# A minibinder against Arabidopsis germin-like protein subfamily 1 member 4

The target was the cupin type-1 domain of germin-like protein subfamily 1 member 4, from Arabidopsis thaliana.

Target sequence: SGLNVPGNTIIGPGARNTVVDVERLPGLNTLGVDIARYDFAPGGLDPPHTHPRGSQIFLVMKGKLFVGFVSSNEYNYTLFTKVLYPGDVFVFPKGLIHFHANIGETNAVVISAGGSQDPGRIIIGDAVFGSKPLIDPKVLAKAFALDYNKVK

Starting binder: SEKEELKKAVEALLKEAVAELKAKLGAILEALLAMKEEEGEELGDEDFMSPKEAYKILSEALENMAVKDQVKEYNEQLDALS

A model of the two together, with the target as the first chain:
């Protein structure tokens, strides 16, 4: 059939997504969007990350989700958050750092829609502290005002 | 004021994101229908809304109802900063 079940991917502690593979379904590979289901165990976290190429809207299907995004430096890196319940939606502007956390005691389920077939995903912590090869610890220590020994 | 400029900037960012997504509502519906076929039995979906119901909620949100609420929430958070 033309139906495909995309791989369930770990996106953070207790957090997984299942992306609809629009490139493998006839007619969907030209839509210019992505659709995904997110599943969060209690306490599950999709850590701070960005989608460089597409904005995103969440619809909470089940559970209690704490979300937010951080504005750019032109807007003083201001944090905007909300607690979402089933039926609630939240828009994440393209390129901004954002996160999602299940703060409930049951599983949370989200359907997301994005404005790009290939929105990209950069997990901020992994990129900065987990690159290969590593960014020189002296650079990171200076950038974050950290003890050099704690960075290495 | 600096707060009022920040409020306007966040509203503009949200409006731009909504316009991007709103332009693709037809594609979003088609993708939701495809997802339902893939997520059916495996997901135990007795508690999930139908793809058309999800589309209705997303479509209504993108017609500025939920953006207006999101802007209001952000303005309240900005006003609470000291």
């Amino acid at each position: 059939s033309g139906l495909n079940v995309p791989g369930n991917t770990i996106i953070g502690p207790g957090a997984r997504n299942t992306v609809v593979d629009v490139e493998r379904l006839p007619g969907l590979n030209t839509l210019g969007v992505d659709i995904a289901r997110y599943d969060f165990a209690p306490g599950g976290l999709d850590p701070p990350h960005t989608h460089p190429r597409g904005s995103q809207i969440f619809l909470v299907m089940k559970g209690k989700l704490f979300v937010g995004f951080v504005s750019s430096n032109e807007y003083n890196y201001t944090l905007f958050t909300k607690v979402l319940y089933p039926g609630d939606v939240f828009v994440f502007p393209k390129g901004l750092i954002h996160f999602h956390a299940n703060i409930g005691e049951t599983n949370a389920v989200v359907i997301s829609a994005g404005g790009s077939q290939d929105p990209g995903r950069i997990i901020i912590g992994d990129a900065v502290f987990g690159s290969k090869p590593l960014i020189d610890p002296k650079v990171l220590a200076k950038a974050f005002a950290l003890d050099y020994n704690k960075v290495k | 004021s600096e707060k009022e400029e920040l409020k306007k900037a966040v509203e503009a960012l949200l409006k731009e994101a909504v316009a991007e997504l709103k332009a693709k509502l037809g594609a979003i519906l088609e993708a939701l229908l495809a997802m339902k076929e893939e997520e059916g039995e495996e997901l135990g979906d007795e508690d999930f809304m139908s793809p058309k119901e999800a589309y209705k909620i997303l479509s209504e949100a993108l017609e500025n109802m939920a953006v207006k609420d999101q802007v209001k929430e952000y303005n309240e958070q900005l006003d609470a900063l000291s």

Nothing here was measured: both the structures and the effects on binding are computational predictions.

## The connecting loop and the first helix

The F48M swap seemed to do nothing to predicted binding. In the loop between the binder's two helices, F48 had rested against target R37, M61 and V109. Methionine kept the last two and exchanged R37 for K62, so a flexible hydrophobic side chain could apparently stand in for the ring. The starting design remained the template, meaning the best design so far, on which each mutant was built.

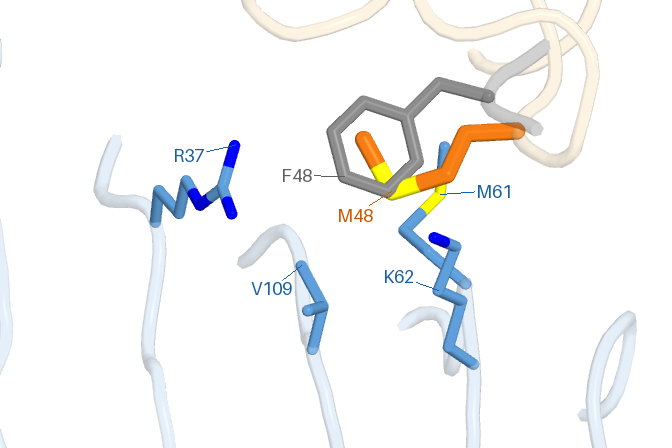
F48M, with the old side chain in gray, the new one in orange, and target R37, M61, K62 and V109 in blue. Throughout, dashed lines are the polar contacts of just the one model drawn; the text counts only contacts that most of the models share.

The modelled interface for A31L was about as good as the template's. This first-helix alanine had touched only target I35, whereas leucine also reached V22, L25, L28, V33 and D34. Farther back along the helix, binder L14, A17 and K24 each lost a contact, which may have offset the gain. Alanine stayed.

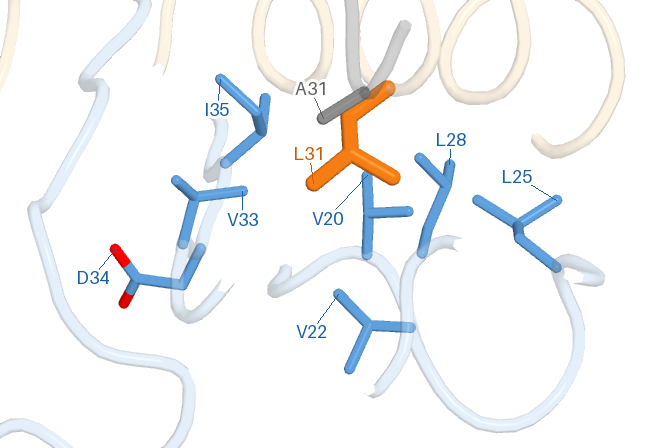
A31L among target V22, L25, L28, V33, D34 and I35.

With L13W and M49L made together, binding was predicted to be comparable. On the first helix, tryptophan extended leucine's contact with target Y75 to S71, P93 and L96, but binder L14 and A17 both came off P93. In the loop, leucine met target M61 just as methionine had. The packing looked mostly redistributed, and neither swap was kept.

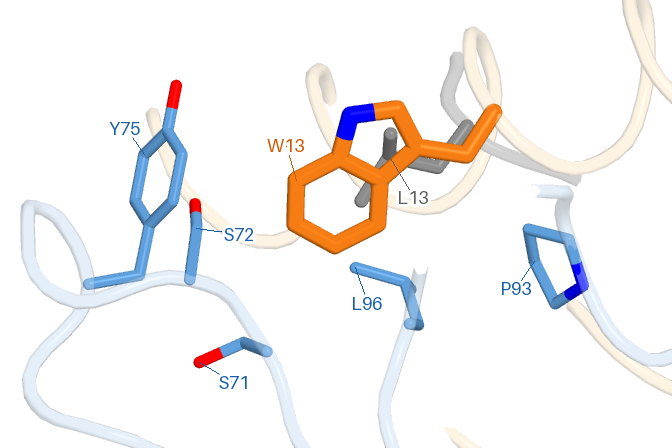
L13W beside target S71, Y75, P93 and L96.

The L43W swap seemed to help predicted binding slightly. Leucine in the binder's loop had lain against target R37, while tryptophan settled on M61 and I111 in the target's strands. A broad ring plausibly suited that nonpolar patch better than the smaller leucine did. This mutant became the template.

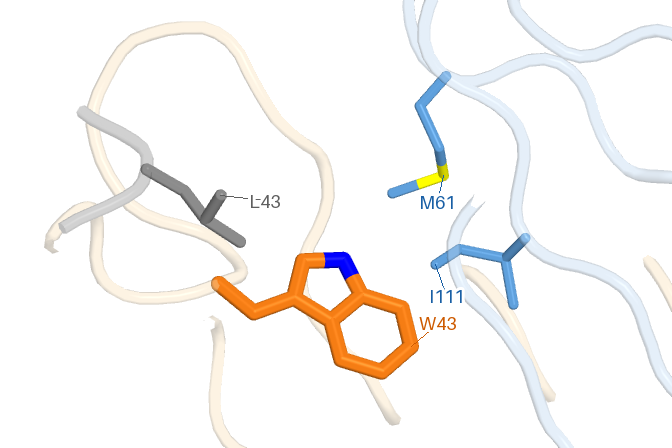
L43W near target M61 and I111, with the old binder laid onto the new pose.

## Along both helices

The predicted interface for I28M with Y74W was worse than the template's. On the first helix, methionine left isoleucine's partner, target A113, for L28, L31 and V33. On the second, tryptophan kept target F69 and F80 and added F90. The pose shifted, and the first helix lost packing on target V91 and P93. Either side chain might have forced that move, and both were dropped.

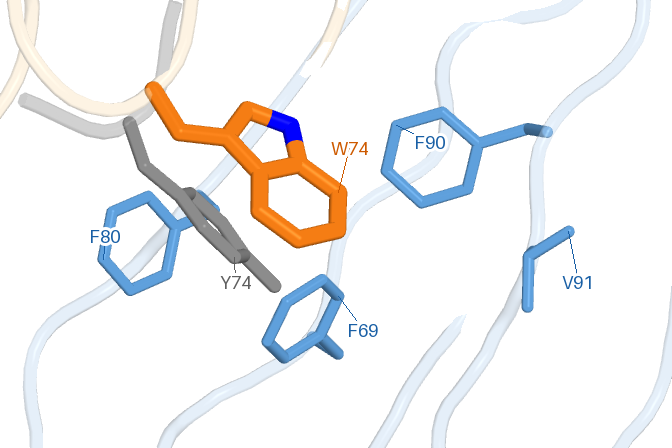
Y74W with target F69, F80, F90 and V91.

When A17T and E38I were introduced, the expected binding was poorer. Threonine kept alanine's contact with target P93 and added V91. At the far end of the first helix, isoleucine leaned on target R24 and L25, where glutamate had only grazed R24. Meanwhile binder E20 lost its hydrogen bond to the backbone of target S55. Both new residues are beta-branched and tend to sit poorly in helices, a possible cause, though their effects could not be separated.

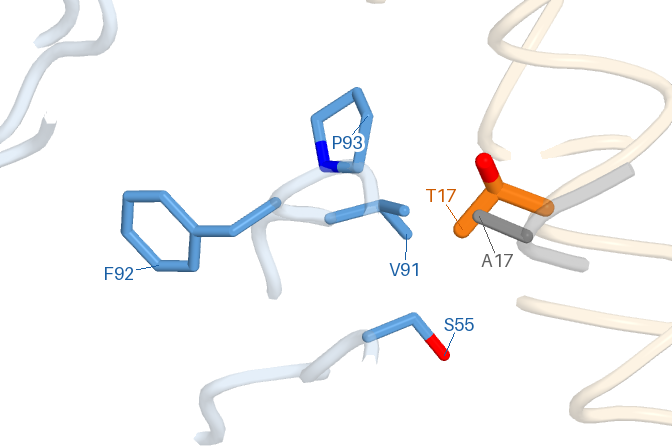
A17T with target S55, V91, F92 and P93.

The E5V and E20H pair seemed to hurt slightly in the prediction. Valine firmed up a glancing contact with target Y75. Binder E20 had hydrogen-bonded to both the side chain and the backbone of target S55, and histidine gave these up for the backbone of G115, which binder K24 stopped bonding to. A carboxylate probably suited the serine better, but this mutant did not isolate that swap. The template stood.

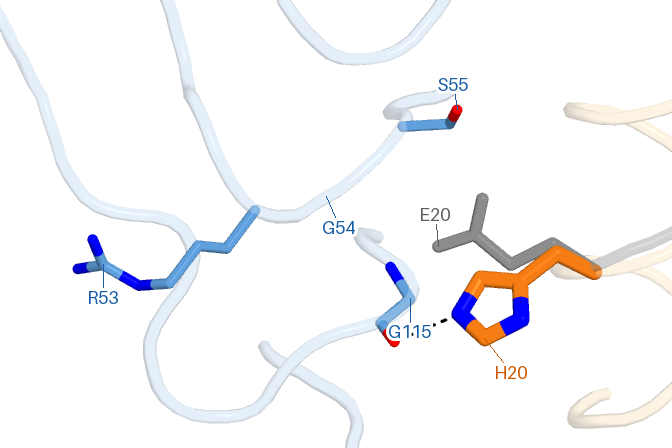
E20H beside target R53, G54, S55 and G115.

For L81M, the computed interface was roughly equal to the template's. Near the end of the second helix, leucine and methionine alike only brushed target T78, so there was presumably little to gain or lose. Leucine was retained.

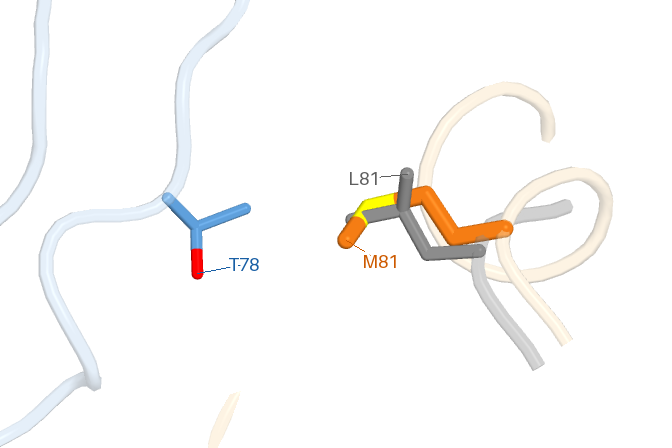
L81M near target T78.

With K24H and Q70Y, binding was predicted to be poorer. Lysine on the first helix had hydrogen-bonded to the backbones of target G32 and G115, whereas the shorter histidine bonded to that of L31. On the second helix, tyrosine added packing on target V89 but lost glutamine's hydrogen bond to the V91 backbone. Each swap thus removed a polar anchor, and either could explain the decline. Neither went forward.

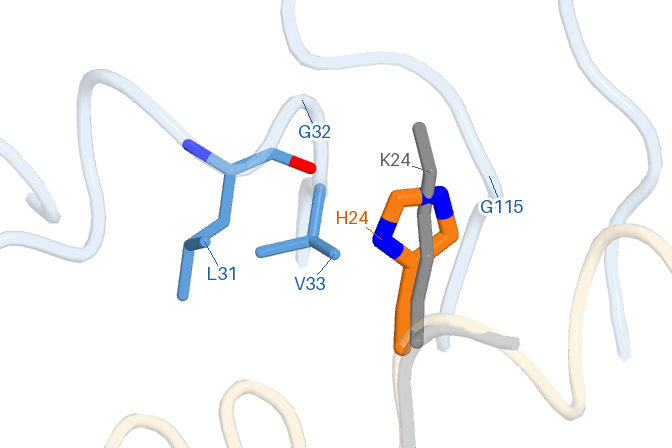
K24H with target L31, G32, V33 and G115.

The Y74V swap appeared to make little difference to modelled binding. Valine still reached target F80 from the second helix, although it lost tyrosine's contact with F69. That suggested a ring was not essential at this position. The template kept its tyrosine.

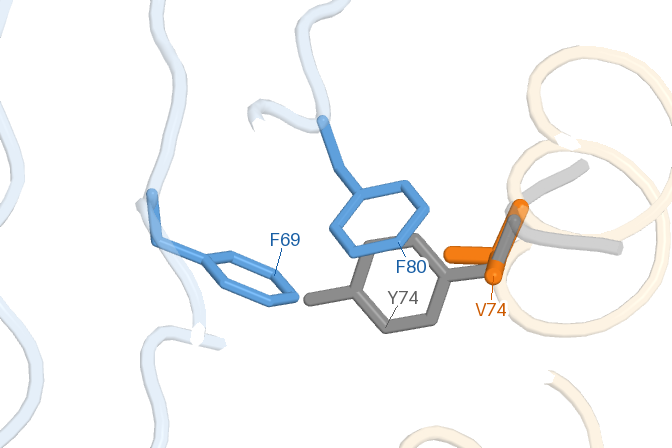
Y74V beside target F69 and F80.

The predicted interface for E2R was slightly worse than the template's. In these two models, neither glutamate nor arginine at the start of the binder held a lasting contact with the target. Some packing rearranged farther along the helix, but the contacts did not explain the result, and the swap was set aside.

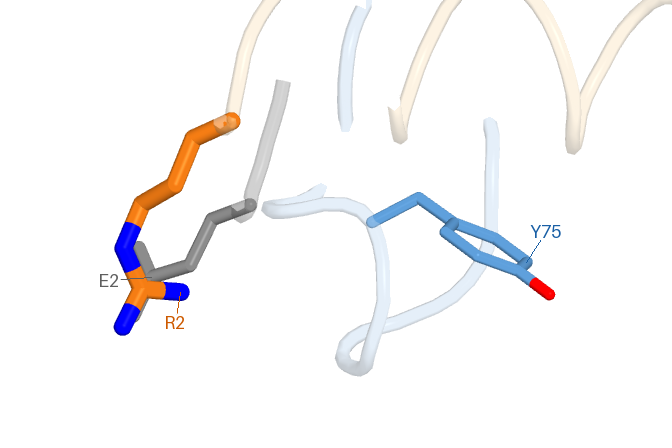
E2R with target Y75.

## The target's strands and flanking loops

With E39M and Y74F made together, binding was predicted to be better. Late in the first helix, glutamate had lacked a stable partner, while methionine lay against target R37. The backbones of binder E42 and W43 also gained hydrogen bonds to that arginine. Phenylalanine kept target F69 and F80 and added F90, a cluster that may suit a ring without a hydroxyl. Tryptophan had also reached F90 in a losing mutant, however, and neither swap could be credited alone. Both entered the template.

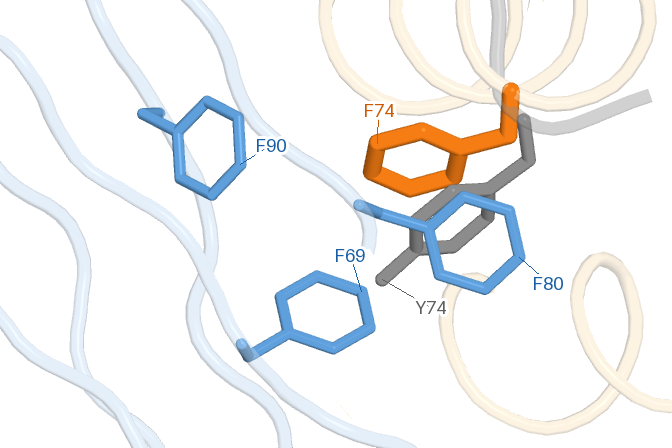
Y74F among target F69, F80 and F90.

The W43Y swap seemed to leave predicted binding unchanged. Tyrosine in the loop held on to target I111 and packed against R37, while giving up M61 and the backbone hydrogen bond to R37. Both aromatics reached I111, as the original leucine had not, which may be why they performed alike. Tryptophan stayed.

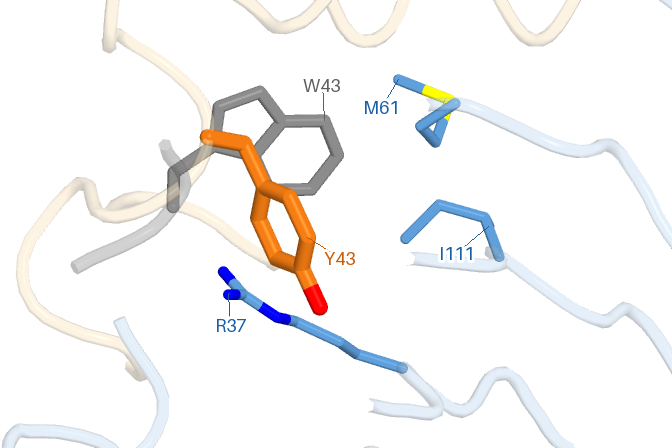
W43Y with target R37, M61 and I111.

The modelled interface for L13W with L78I was on a par with the template's. Tryptophan again spread over target S71, Y75, P93 and L96, and again its neighbor, binder L14, lost P93. On the second helix, isoleucine met target F80, where leucine had only skimmed T78. The wider coverage brought no clear benefit, and neither swap was adopted.

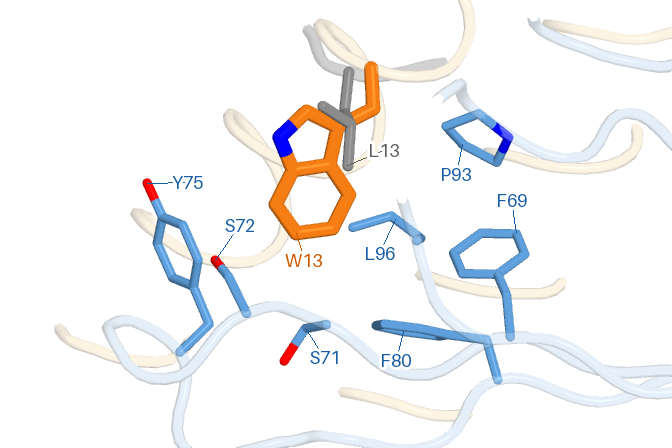
L13W with target F69, S71, Y75, F80, P93 and L96.

Once E20Y and L21M were made, the expected binding was poorer. Like histidine before it, tyrosine traded the hydrogen bonds with target S55 for one to the G115 backbone. Methionine kept target Q56 and I57 but lost leucine's contacts with S55 and G114, and binder K24 lost its bond to target G32. The repeat pointed to the value of glutamate at position 20, though a second swap again clouded the reading. Both were discarded.

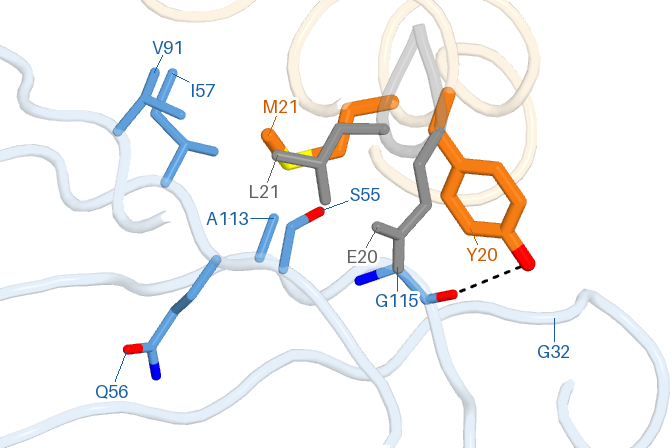
L21M and E20Y with target G32, S55, Q56, I57 and G115.

The E38Y and M49W pair seemed to help predicted binding slightly. In this template, binder E38 had touched target P6 and formed a salt bridge with R24. Tyrosine instead packed against target V5 and V20 and hydrogen-bonded to the P6 backbone. In the loop, tryptophan kept target M61 and extended to G87, where the absence of a side chain could leave room for a flat ring. Their separate shares were unknown, and both were carried into the template.

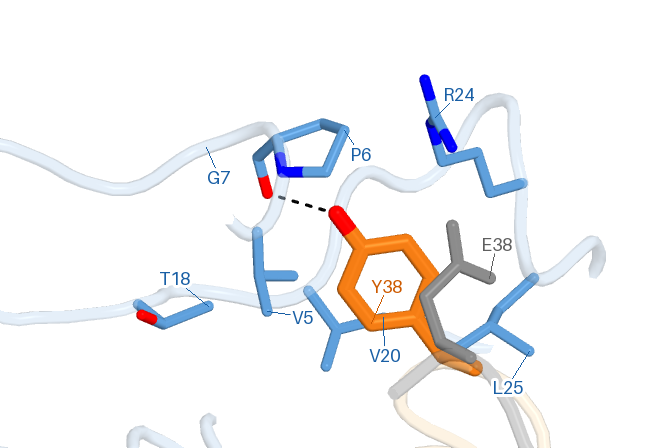
E38Y with target V5, P6, V20 and R24.

The computed interface for W49M with Q70E was worse than the template's. Restoring methionine in the loop exchanged target G87 for L59 while keeping M61. Glutamate preserved glutamine's packing on target F90 and V91 and its bond to the V91 backbone, so the contacts explained little there. A charge beside nonpolar residues may have been costly, as may the loss of the tryptophan. The template was unchanged.

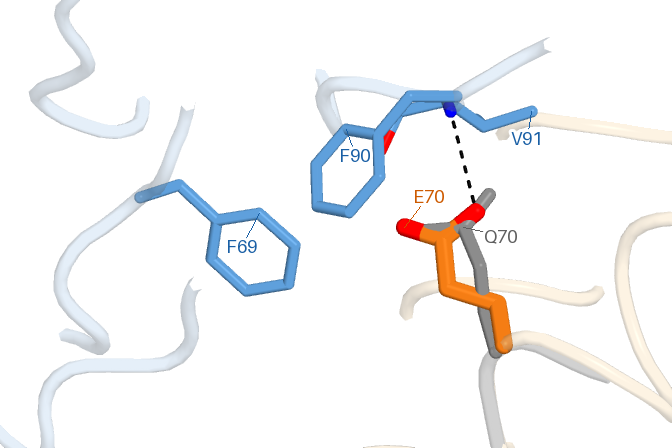
Q70E beside target F69, F90 and V91.

## The far half of the first helix

With A27Y and A34M, binding was predicted to be comparable. Tyrosine touched the same target residues as alanine had, L31 and V33. Methionine turned a marginal contact with target L25 into packing on V20, V22 and L25. As with A31L, binder L14, A17 and K24 each lost a contact, suggesting that bulk here loosened the earlier turns of the helix. Both alanines stayed.

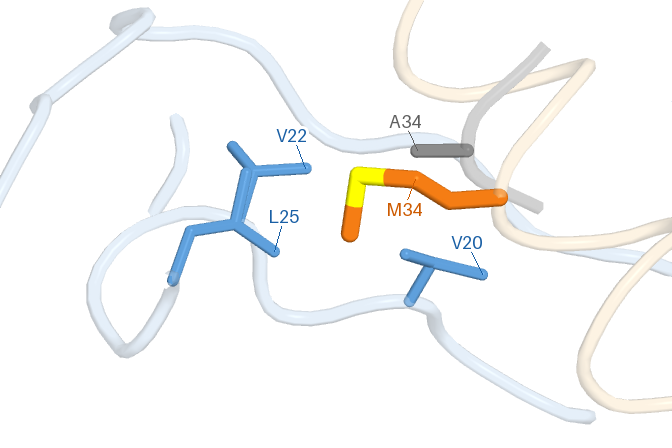
A34M with target V20, V22 and L25.

The M39F swap seemed neutral for predicted binding. Phenylalanine left target R37 for R24 and L25. Elsewhere binder E46 gained a salt bridge with target K62, while binder M35 came away from target I35 and A36. Packing on R37 from position 39 was apparently replaceable, and methionine was kept.

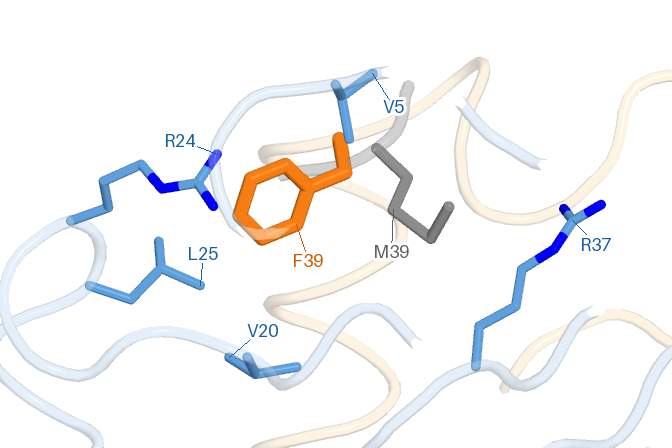
M39F with target V5, V20, R24, L25 and R37.

## The whole interface

The best design combined E38Y, E39M, L43W, M49W and Y74F. Its interface was confidently modelled, and its predicted binding was far better than that of the start.

Final binder: SEKEELKKAVEALLKEAVAELKAKLGAILEALLAMKEYMGEEWGDEDFWSPKEAYKILSEALENMAVKDQVKEFNEQLDALS

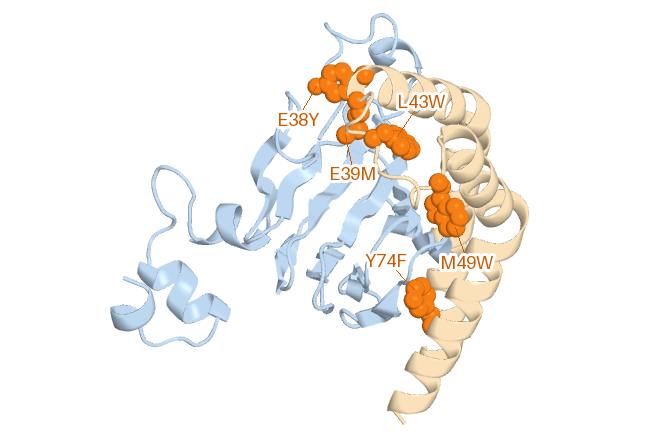
The final complex, with the target in pale blue, the binder in pale orange and the side chains that differ from the start as orange spheres.

The predictions favored a long hydrophobic face held in register by a few polar side chains. On the first helix, binder L14, L21, I28, L32 and M35 covered the target's strands. On the second, binder I57, L58 and L62 lay over target I57 and L59. The polar anchors were a glutamate at 20 for target S55, a lysine at 24 for the backbones of target G32 and G115, and a neutral glutamine at 70 for the backbone of target V91. Every mutant that replaced one of these fared worse, although each carried a second swap.

Around the binder's loop, the predictions favored large side chains, most directly an aromatic at 43 reaching target I111. Tyrosine at 38 with tryptophan at 49 was favored as a pair. So was a nonpolar residue at 39 with phenylalanine at 74, which faced target F69, F80 and F90.

Added bulk at binder positions 13, 27, 31 and 34 brought no predicted gain. The changes to avoid were disturbing the polar anchors, placing arginine at 2, combining beta-branched residues at 17 and 38, and pairing methionine at 28 with tryptophan at 74. Against this target, new contacts had to be weighed against those lost elsewhere along the binder.